The target was an RNA polymerase ECF-type sigma factor from Sphingomonadales, possibly a single domain of it.

Target sequence: MTATGPEELKLLVREGDRRAFDELVKIEGTRQLAIATRALHNRELAEDAVQDAFASAWIARRRFDVSRPFGAWITRITLNKCRDIQRRNAVRNLFWMQKTYDDPTVPDESPDPEQTASDRAQLKRVEAEIEALPRKLRDALLLTTIDGFSYADAASILKVSPKTIEMRTYHARKRLKTALQEI

Starting nanobody (VHH), numbered sequentially along the chain: QVQLQESGGGLVQAGGSLRLSCAASGGISSVRAMAWFRQAPGKAREFAAGISTSGGATDYEDSVKGRFTISRDNAKNTMYLQMNSLKPEDTAVYYCAATRYTNRPIWWLSSLYAYWGKGTQVTVSS

Modelled complex:
């Protein structure tokens, strides 16, 4: 007897099986939180986005395409919730333009060796270059390279062709390689 | 760490009433919703009722709606379940649970709840 896998669970969820959905949440929760945290840069907002995504998924469960992975479907919903939050934050930021700005009080209480400080600085440069990518390139890169989605699954998530994902991932990597080499 | 302590369980005749309490302590500032789950003999644990800690939003399983009332005393950090018109089918161990998530349509998801009490027995005789 094989354990119930994600594919079997999604058929049960479509029929309203609450236990099956609880199990899918356990399987996907960590990945969705990671995706939302990268998008929002705020753990609490990311948690809000993820719980909203799972609530929307439960409400819309009968429209779930059982021929597609649950992970791809829930990731699309999670990203939509993140975009909603980002839009609200952008409006708020325009309204509060004179507020205490991004004054990076970078802690200088790192007692570690110079190597640790250099590694942290390099990580921040990589993160900044990823954020500087056009959104379409950044989304494709993160889904395929960080989140482990195939080109086909990333294409389903972003509503483009797999060839488009391949091209966007290629261009994202090329831009990052160029930008980080000028260090 | 959040700690939950239930009380108020017991034996009651059908048609009677009980009031359950769940006192919360510890790092309770992170709790956004609390719920009662119940587990009848030989059955899976099921959602009965939930309440938000900030706005008084509530939700009930269909089988208890109209008979059970969930409430919260914010000053005491205590959740209550008033159970009226009790039936033998309500016999179960009742568990208090707490979560940081506020999304009511999925409050029935037991995996949302990080903190659980030890449970209190409710027995409804015919």
């Amino acid at each position: 007897m094989t354990a119930t896998g994600p594919e079997e669970l999604k058929l049960l969820v479509r029929e309203g099986d609450r236990r099956a959905f609880d199990e899918l949440v356990k399987i996907e929760g960590t990945r969705q939180l990671a995706i939302a945290t990268r998008a929002l840069h705020n753990r609490e907002l990311a948690e809000d986005a993820v719980q909203d995504a799972f609530a929307s998924a439960w409400i819309a469960r009968r429209r779930f395409d059982v021929s597609r992975p649950f992970g791809a479907w829930i990731t699309r919903i999670t990203l939509n919730k993140c975009r909603d939050i980002q839009r609200r934050n952008a409006v708020r930021n325009l309204f509060w333009m004179q507020k205490t700005y991004d004054d990076p009080t970078v802690p200088d209480e790192s007692p570690d060796p110079e190597q640790t400080a250099s590694d942290r600085a390099q990580l921040k440069r990589v993160e900044a270059e990823i954020e500087a990518l056009p959104r379409k390139l950044r989304d494709a890169l993160l889904l395929t390279t960080i989140d482990g989605f195939s080109y086909a699954d990333a294409a389903s998530i972003l509503k483009v062709s797999p060839k488009t994902i391949e091209m966007r991932t290629y261009h994202a990597r090329k831009r990052l390689k160029t930008a980080l080499q000028e260090i | 760490q959040v700690q939950l302590q239930e009380s108020g369980g017991g034996l009651v005749q059908a048609g009677g009433s009980l009031r359950l309490s769940c006192a919360a302590s510890g790092g309770i500032s992170s709790v956004r919703a609390m719920a009662w789950f119940r587990q009848a003999p030989g059955k899976a644990r099921e959602f009965a009722a939930g309440i938000s800690t900030s706005g008084g939003a509530t939700d009930y399983e269909d089988s208890v709606k109209g008979r059970f009332t969930i409430s919260r005393d914010n000053a005491k950090n205590t959740m209550y379940l008033q159970m009226n018109s009790l039936k033998p089918e309500d016999t179960a161990v009742y568990y208090c649970a707490a979560t940081r998530y506020t999304n009511r349509p999925i409050w029935w998801l037991s995996s949302l709840y990080a903190y659980w009490g030890k449970g209190t027995q409710v027995t409804v005789s015919s």

All structures and effects on binding described here were predicted by computation, and none was measured.

Trial 1 put tyrosine in place of Asn103, in the binder's CDR3 loop, and underperformed the starting design in silico. The asparagine had hydrogen-bonded to target Asp52, made a backbone hydrogen bond with target Gln51, and rested against Gln51 and Ala55. Tyrosine exchanged all of this for contact with target Ile59, suggesting that its long aromatic side chain did not fit where the small amide had sat. The starting design remained the current lead.

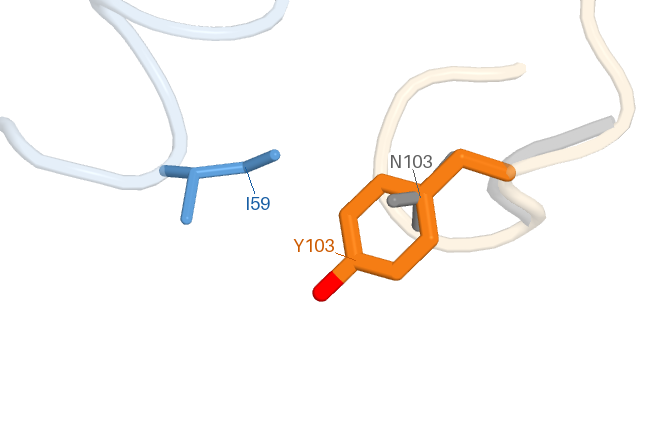
Tyrosine (orange) in place of binder Asn103 (gray), with target Ile59 (blue) and the old binder laid onto the new pose. In every panel, a dashed line is a polar contact in that particular model; the text goes by what most predictions agree on, which may be fewer bonds.

With phenylalanine in place of Ile106, also in CDR3, trial 2 underperformed by a wide margin in silico. Isoleucine had lain against target Ala55 and Trp58, a nonpolar surface suited to a branched hydrocarbon side chain. The variant could not be placed reliably on the target, so its contacts were unknown. The rigid ring may have been too bulky for the space, and the mutation was dropped.

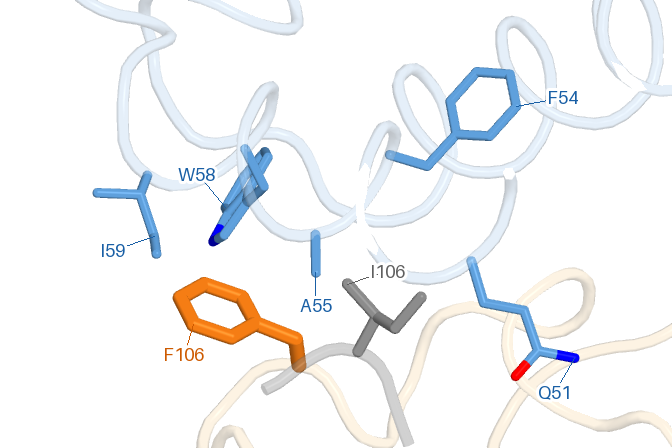
Phenylalanine in place of binder Ile106, with target Gln51, Phe54, Ala55, Trp58 and Ile59.

Trial 3 introduced phenylalanine in place of Trp108 in CDR3 and outperformed the current lead in silico. Both rings packed against the same target residues, Arg18, Phe21 and Trp58, whose aromatic faces and arginine side chain are natural partners for an aromatic group. The smaller ring may have fitted more comfortably, although the unchanged partners left the reason open. This variant became the current lead.

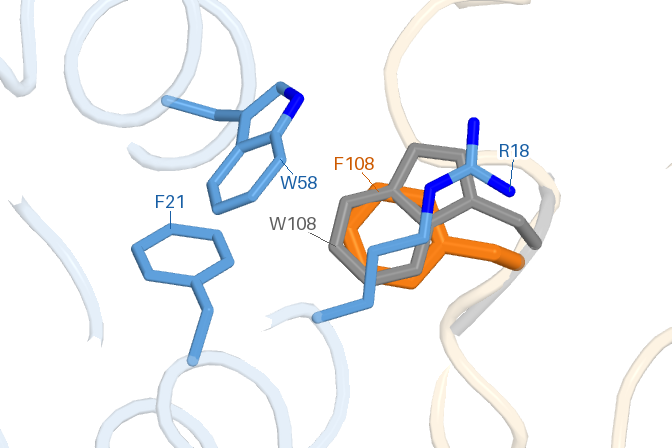
Phenylalanine in place of binder Trp108, with target Arg18, Phe21 and Trp58.

Phenylalanine in place of binder Ile106 returned in trial 4, now alongside Phe108, and heavily underperformed in silico. Once again, a design with isoleucine seated on target Ala55 and Trp58 gave way to one with no dependable binding arrangement. Shrinking the nearby residue at 108 had apparently not made room for a ring at 106, and isoleucine stayed.

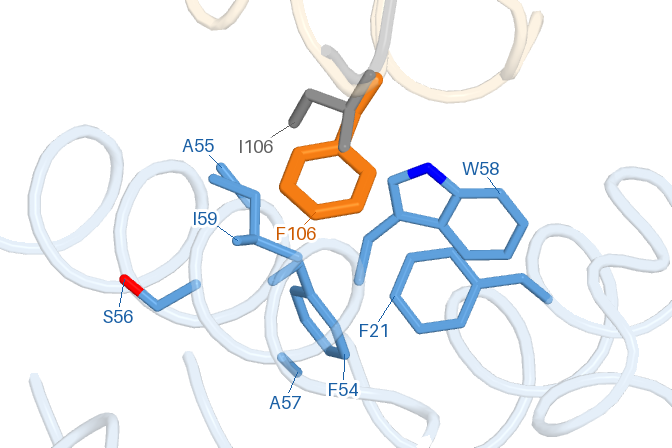
Phenylalanine in place of binder Ile106, with the variant laid onto the earlier design's pose and target Phe21, Phe54, Ala55, Ser56, Ala57, Trp58 and Ile59 drawn.

In trial 5, histidine in place of Ser111 in CDR3 roughly matched the current lead in silico. In the lead's model, the serine only grazed target Val25, whereas histidine settled against both Val25 and Phe54. Elsewhere, binder Arg100 lost a hydrogen bond to the backbone of target Glu44. The gain and loss may have offset each other, or neither may have mattered much. The mutation was not kept.

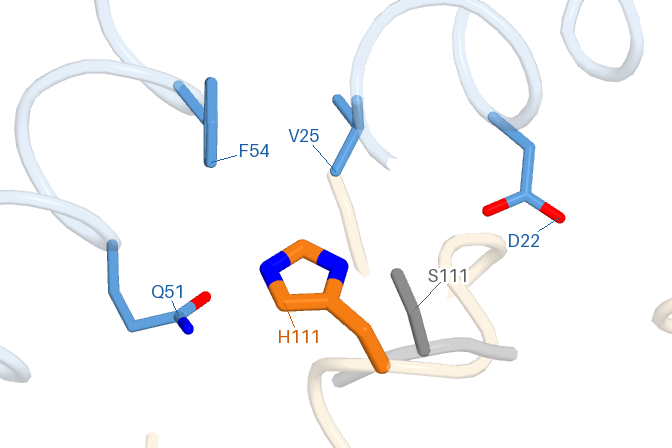
Histidine in place of binder Ser111, with target Asp22, Val25, Gln51 and Phe54.

Methionine in place of Leu112 in CDR3, the mutation of trial 6, underperformed severely in silico. Either side chain lay against target Gln51, and the bond from binder Arg100 to the backbone of target Glu44 disappeared again. Since trial 5 had lost that bond without a net penalty, the contacts did not explain so large a drop. Leucine may have supported the loop's shape better than the more flexible methionine, and it was retained.

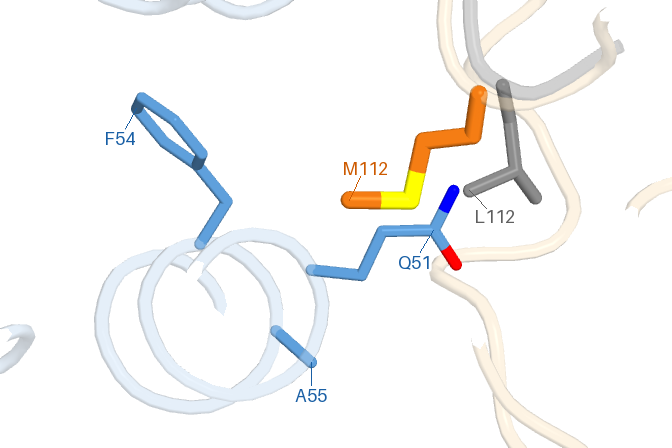
Methionine in place of binder Leu112, with target Gln51, Phe54 and Ala55.

Trial 7 tested leucine in place of binder Ile106, which underperformed the current lead in silico. Leucine kept the contact with target Ala55 and reached Gln51 and Phe54, but no longer touched Trp58. Binder Ser110 also gained a backbone hydrogen bond with target Asp22. Because leucine and isoleucine are the same size and differ in where they branch, the result pointed to shape, and perhaps contact with Trp58, as important here. The lead was unchanged.

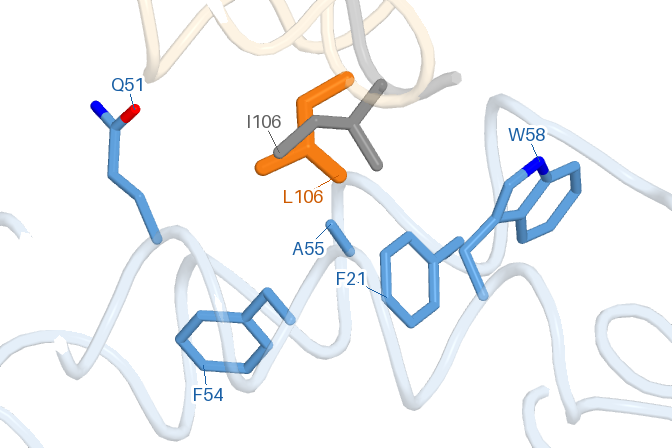
Leucine in place of binder Ile106, with target Phe21, Gln51, Phe54, Ala55 and Trp58.

The variant in trial 8 carried aspartate in place of Ser110 in CDR3 and underperformed in silico. Serine had made only light contact with target Asp22, and aspartate brushed both Asp22 and Lys26 without forming a salt bridge to the lysine. Bringing one negative charge close to another was a plausible cause of the decline, and the mutation was set aside.

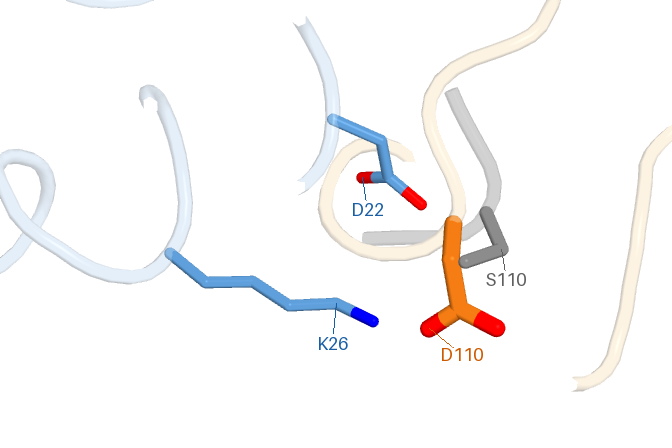
Aspartate in place of binder Ser110, with target Asp22 and Lys26.

Methionine in place of Tyr101 in CDR3 outperformed the current lead in silico in trial 9. Tyrosine had spread across target Glu47, Asp48 and Gln51, while methionine touched only Gln51. Further along the loop, binder Ile106 gained contact with target Phe54 and binder Ser110 gained a backbone hydrogen bond with target Asp22, although binder Arg100 lost its bond to the backbone of target Glu44. Removing a bulky ring from this acidic stretch may have let the rest of CDR3 sit better. The variant, carrying Met101 and Phe108, became the current lead.

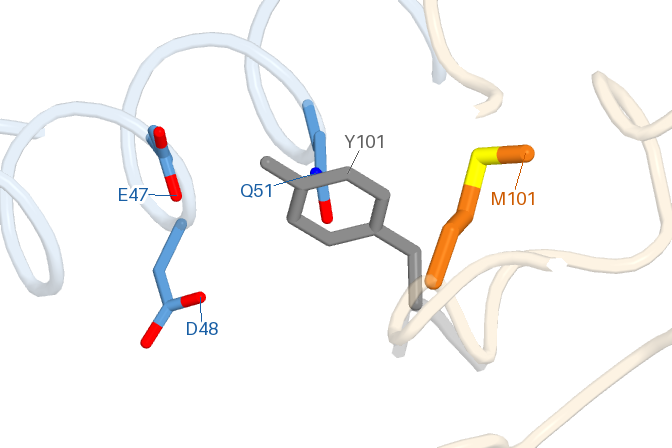
Methionine in place of binder Tyr101, with target Glu47, Asp48 and Gln51.

Trial 10 put isoleucine in place of binder Ser110 and came out about level with the current lead in silico. The backbone hydrogen bond with target Asp22 survived, but the one from the serine hydroxyl was lost, as was a salt bridge between Asp59 in the binder's CDR2 and target Arg18. Taken with trial 8, this suggested that the position tolerated losing its hydroxyl better than gaining a negative charge. Serine was retained.

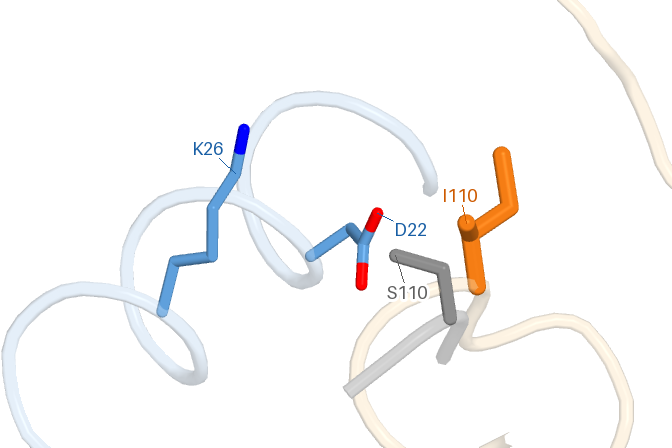
Isoleucine in place of binder Ser110, with target Asp22 and Lys26.

Trial 11 repeated leucine in place of binder Ile106, this time with Met101 present, and it underperformed in silico. Isoleucine in this lead already reached target Gln51, Phe54, Ala55 and Trp58. Leucine lost Trp58 and added no new partner, which strengthened the inference that isoleucine's branching helped it meet the tryptophan. The mutation was discarded.

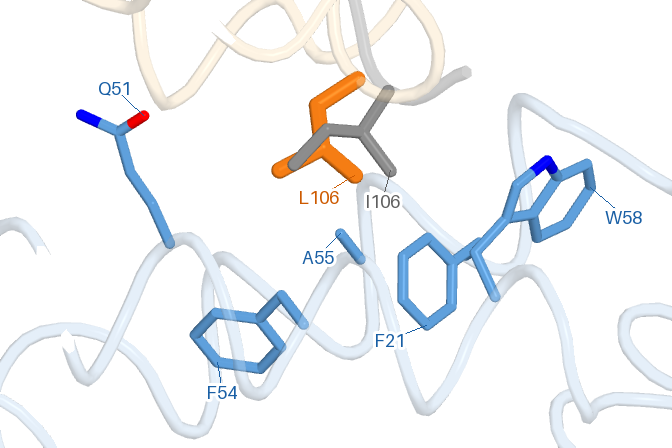
Leucine in place of binder Ile106, shown among target Phe21, Gln51, Phe54, Ala55 and Trp58.

With histidine in place of binder Phe108, trial 12 greatly underperformed the current lead in silico. Histidine still lay against target Arg18 and Trp58 but lost Phe21, which both phenylalanine and tryptophan had reached. Its smaller, more polar ring was probably a poor match for this largely aromatic patch, and phenylalanine stayed.

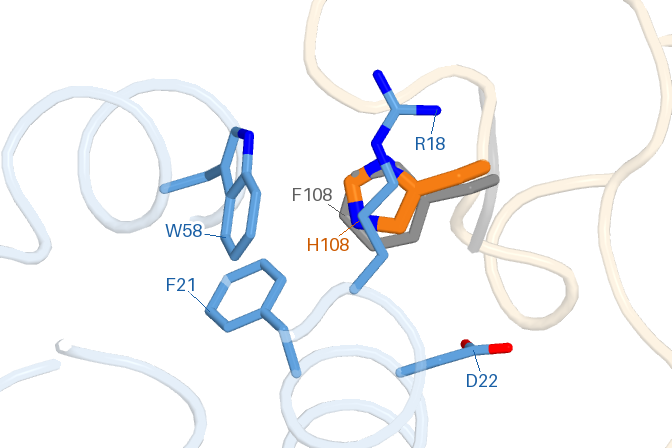
Histidine in place of binder Phe108, with target Arg18, Phe21, Asp22 and Trp58.

In trial 13, threonine in place of Ala33 in the binder's CDR1 outperformed the current lead in silico. Neither residue made consistent contact with the target, so the interface offered no direct explanation. An indirect effect on how the binder's loops were supported was possible. Thr33 was carried forward with Met101 and Phe108 in the new lead.

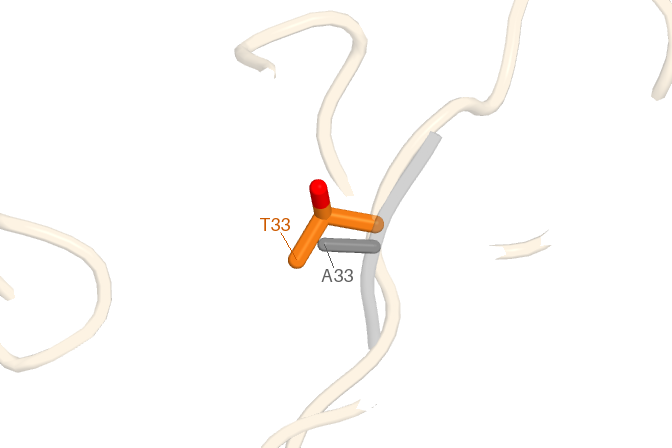
Threonine in place of binder Ala33, with no target residue near enough to be drawn.

Tyrosine in place of Arg100 in CDR3, tested in trial 14, underperformed in silico. In the current lead, arginine formed a salt bridge with target Asp48. Tyrosine instead leaned on target Glu47 and Gln51, and this neutral contact apparently did not make up for the lost charge pairing on an acidic surface. Arginine was kept.

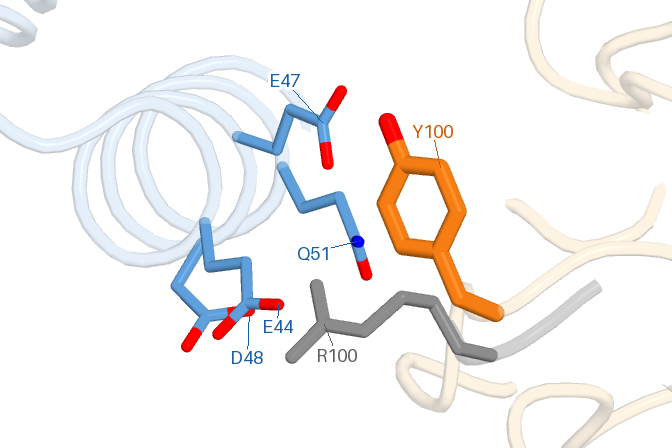
Tyrosine in place of binder Arg100, with target Glu44, Glu47, Asp48 and Gln51.

Trial 15 introduced histidine in place of binder Asn103 and performed about as well as the current lead in silico. Histidine preserved the hydrogen bond to target Asp52 and the contact with Ala55, and added packing against Gln51 and Asp52. Since tyrosine had lost that bond in trial 1, a ring seemed acceptable here provided it could still bond to Asp52. The extra contact brought no clear benefit, and asparagine remained.

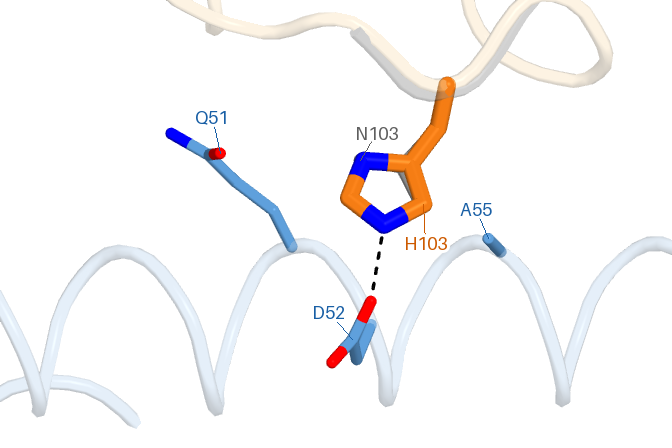
Histidine in place of binder Asn103, with target Gln51, Asp52 and Ala55.

The best design overall came from trial 13 and combined threonine in place of Ala33, methionine in place of Tyr101 and phenylalanine in place of Trp108. It far outperformed the starting nanobody in silico, and its interface with the target's helices was predicted with confidence.

Final sequence: QVQLQESGGGLVQAGGSLRLSCAASGGISSVRTMAWFRQAPGKAREFAAGISTSGGATDYEDSVKGRFTISRDNAKNTMYLQMNSLKPEDTAVYYCAATRMTNRPIWFLSSLYAYWGKGTQVTVSS

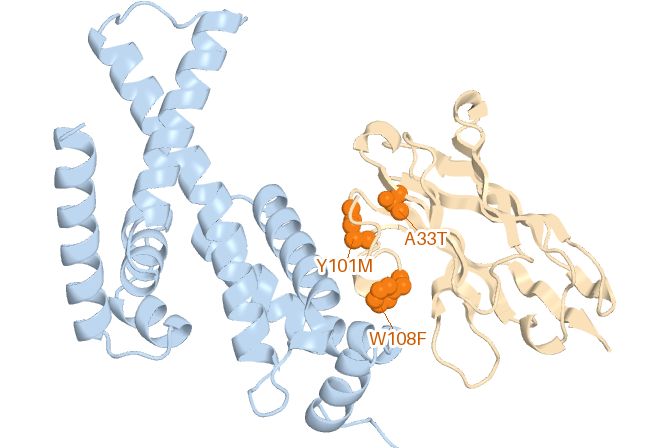
The whole final complex, with the target in pale blue, the binder in pale orange and the side chains that differ from the start as orange spheres.

The predictions favored a binder whose CDR3 laid closely fitted nonpolar side chains on the target's helices. The clearest preferences were for isoleucine at binder position 106, against target Phe54, Ala55 and Trp58, and phenylalanine at 108, against target Arg18, Phe21 and Trp58. Binder Pro105 on target Ile59 and binder Leu109 on target Phe21, Asp22 and Val25 extended this surface, though neither was varied. Methionine was preferred to tyrosine at binder position 101, beside target Gln51. Leucine at 112 and threonine at 33 were also favored, for reasons the contacts did not reveal.

Around that core, the predictions favored polar partners for the target's charges: arginine at binder position 100 for target Asp48, and a hydrogen-bonding asparagine or histidine at 103 for target Asp52. In the final model, binder Ser110 and Ser111 bonded to target Asp22, although isoleucine at 110 and histidine at 111 had each been tolerated in earlier leads. Binder Asp59 and framework Glu61, neither of them mutated, formed salt bridges with target Arg18. The binder changes to avoid, as far as predicted binding went, were phenylalanine or leucine at 106, histidine at 108, methionine at 112, tyrosine at 100 or 103, and a negatively charged aspartate at 110, next to target Asp22.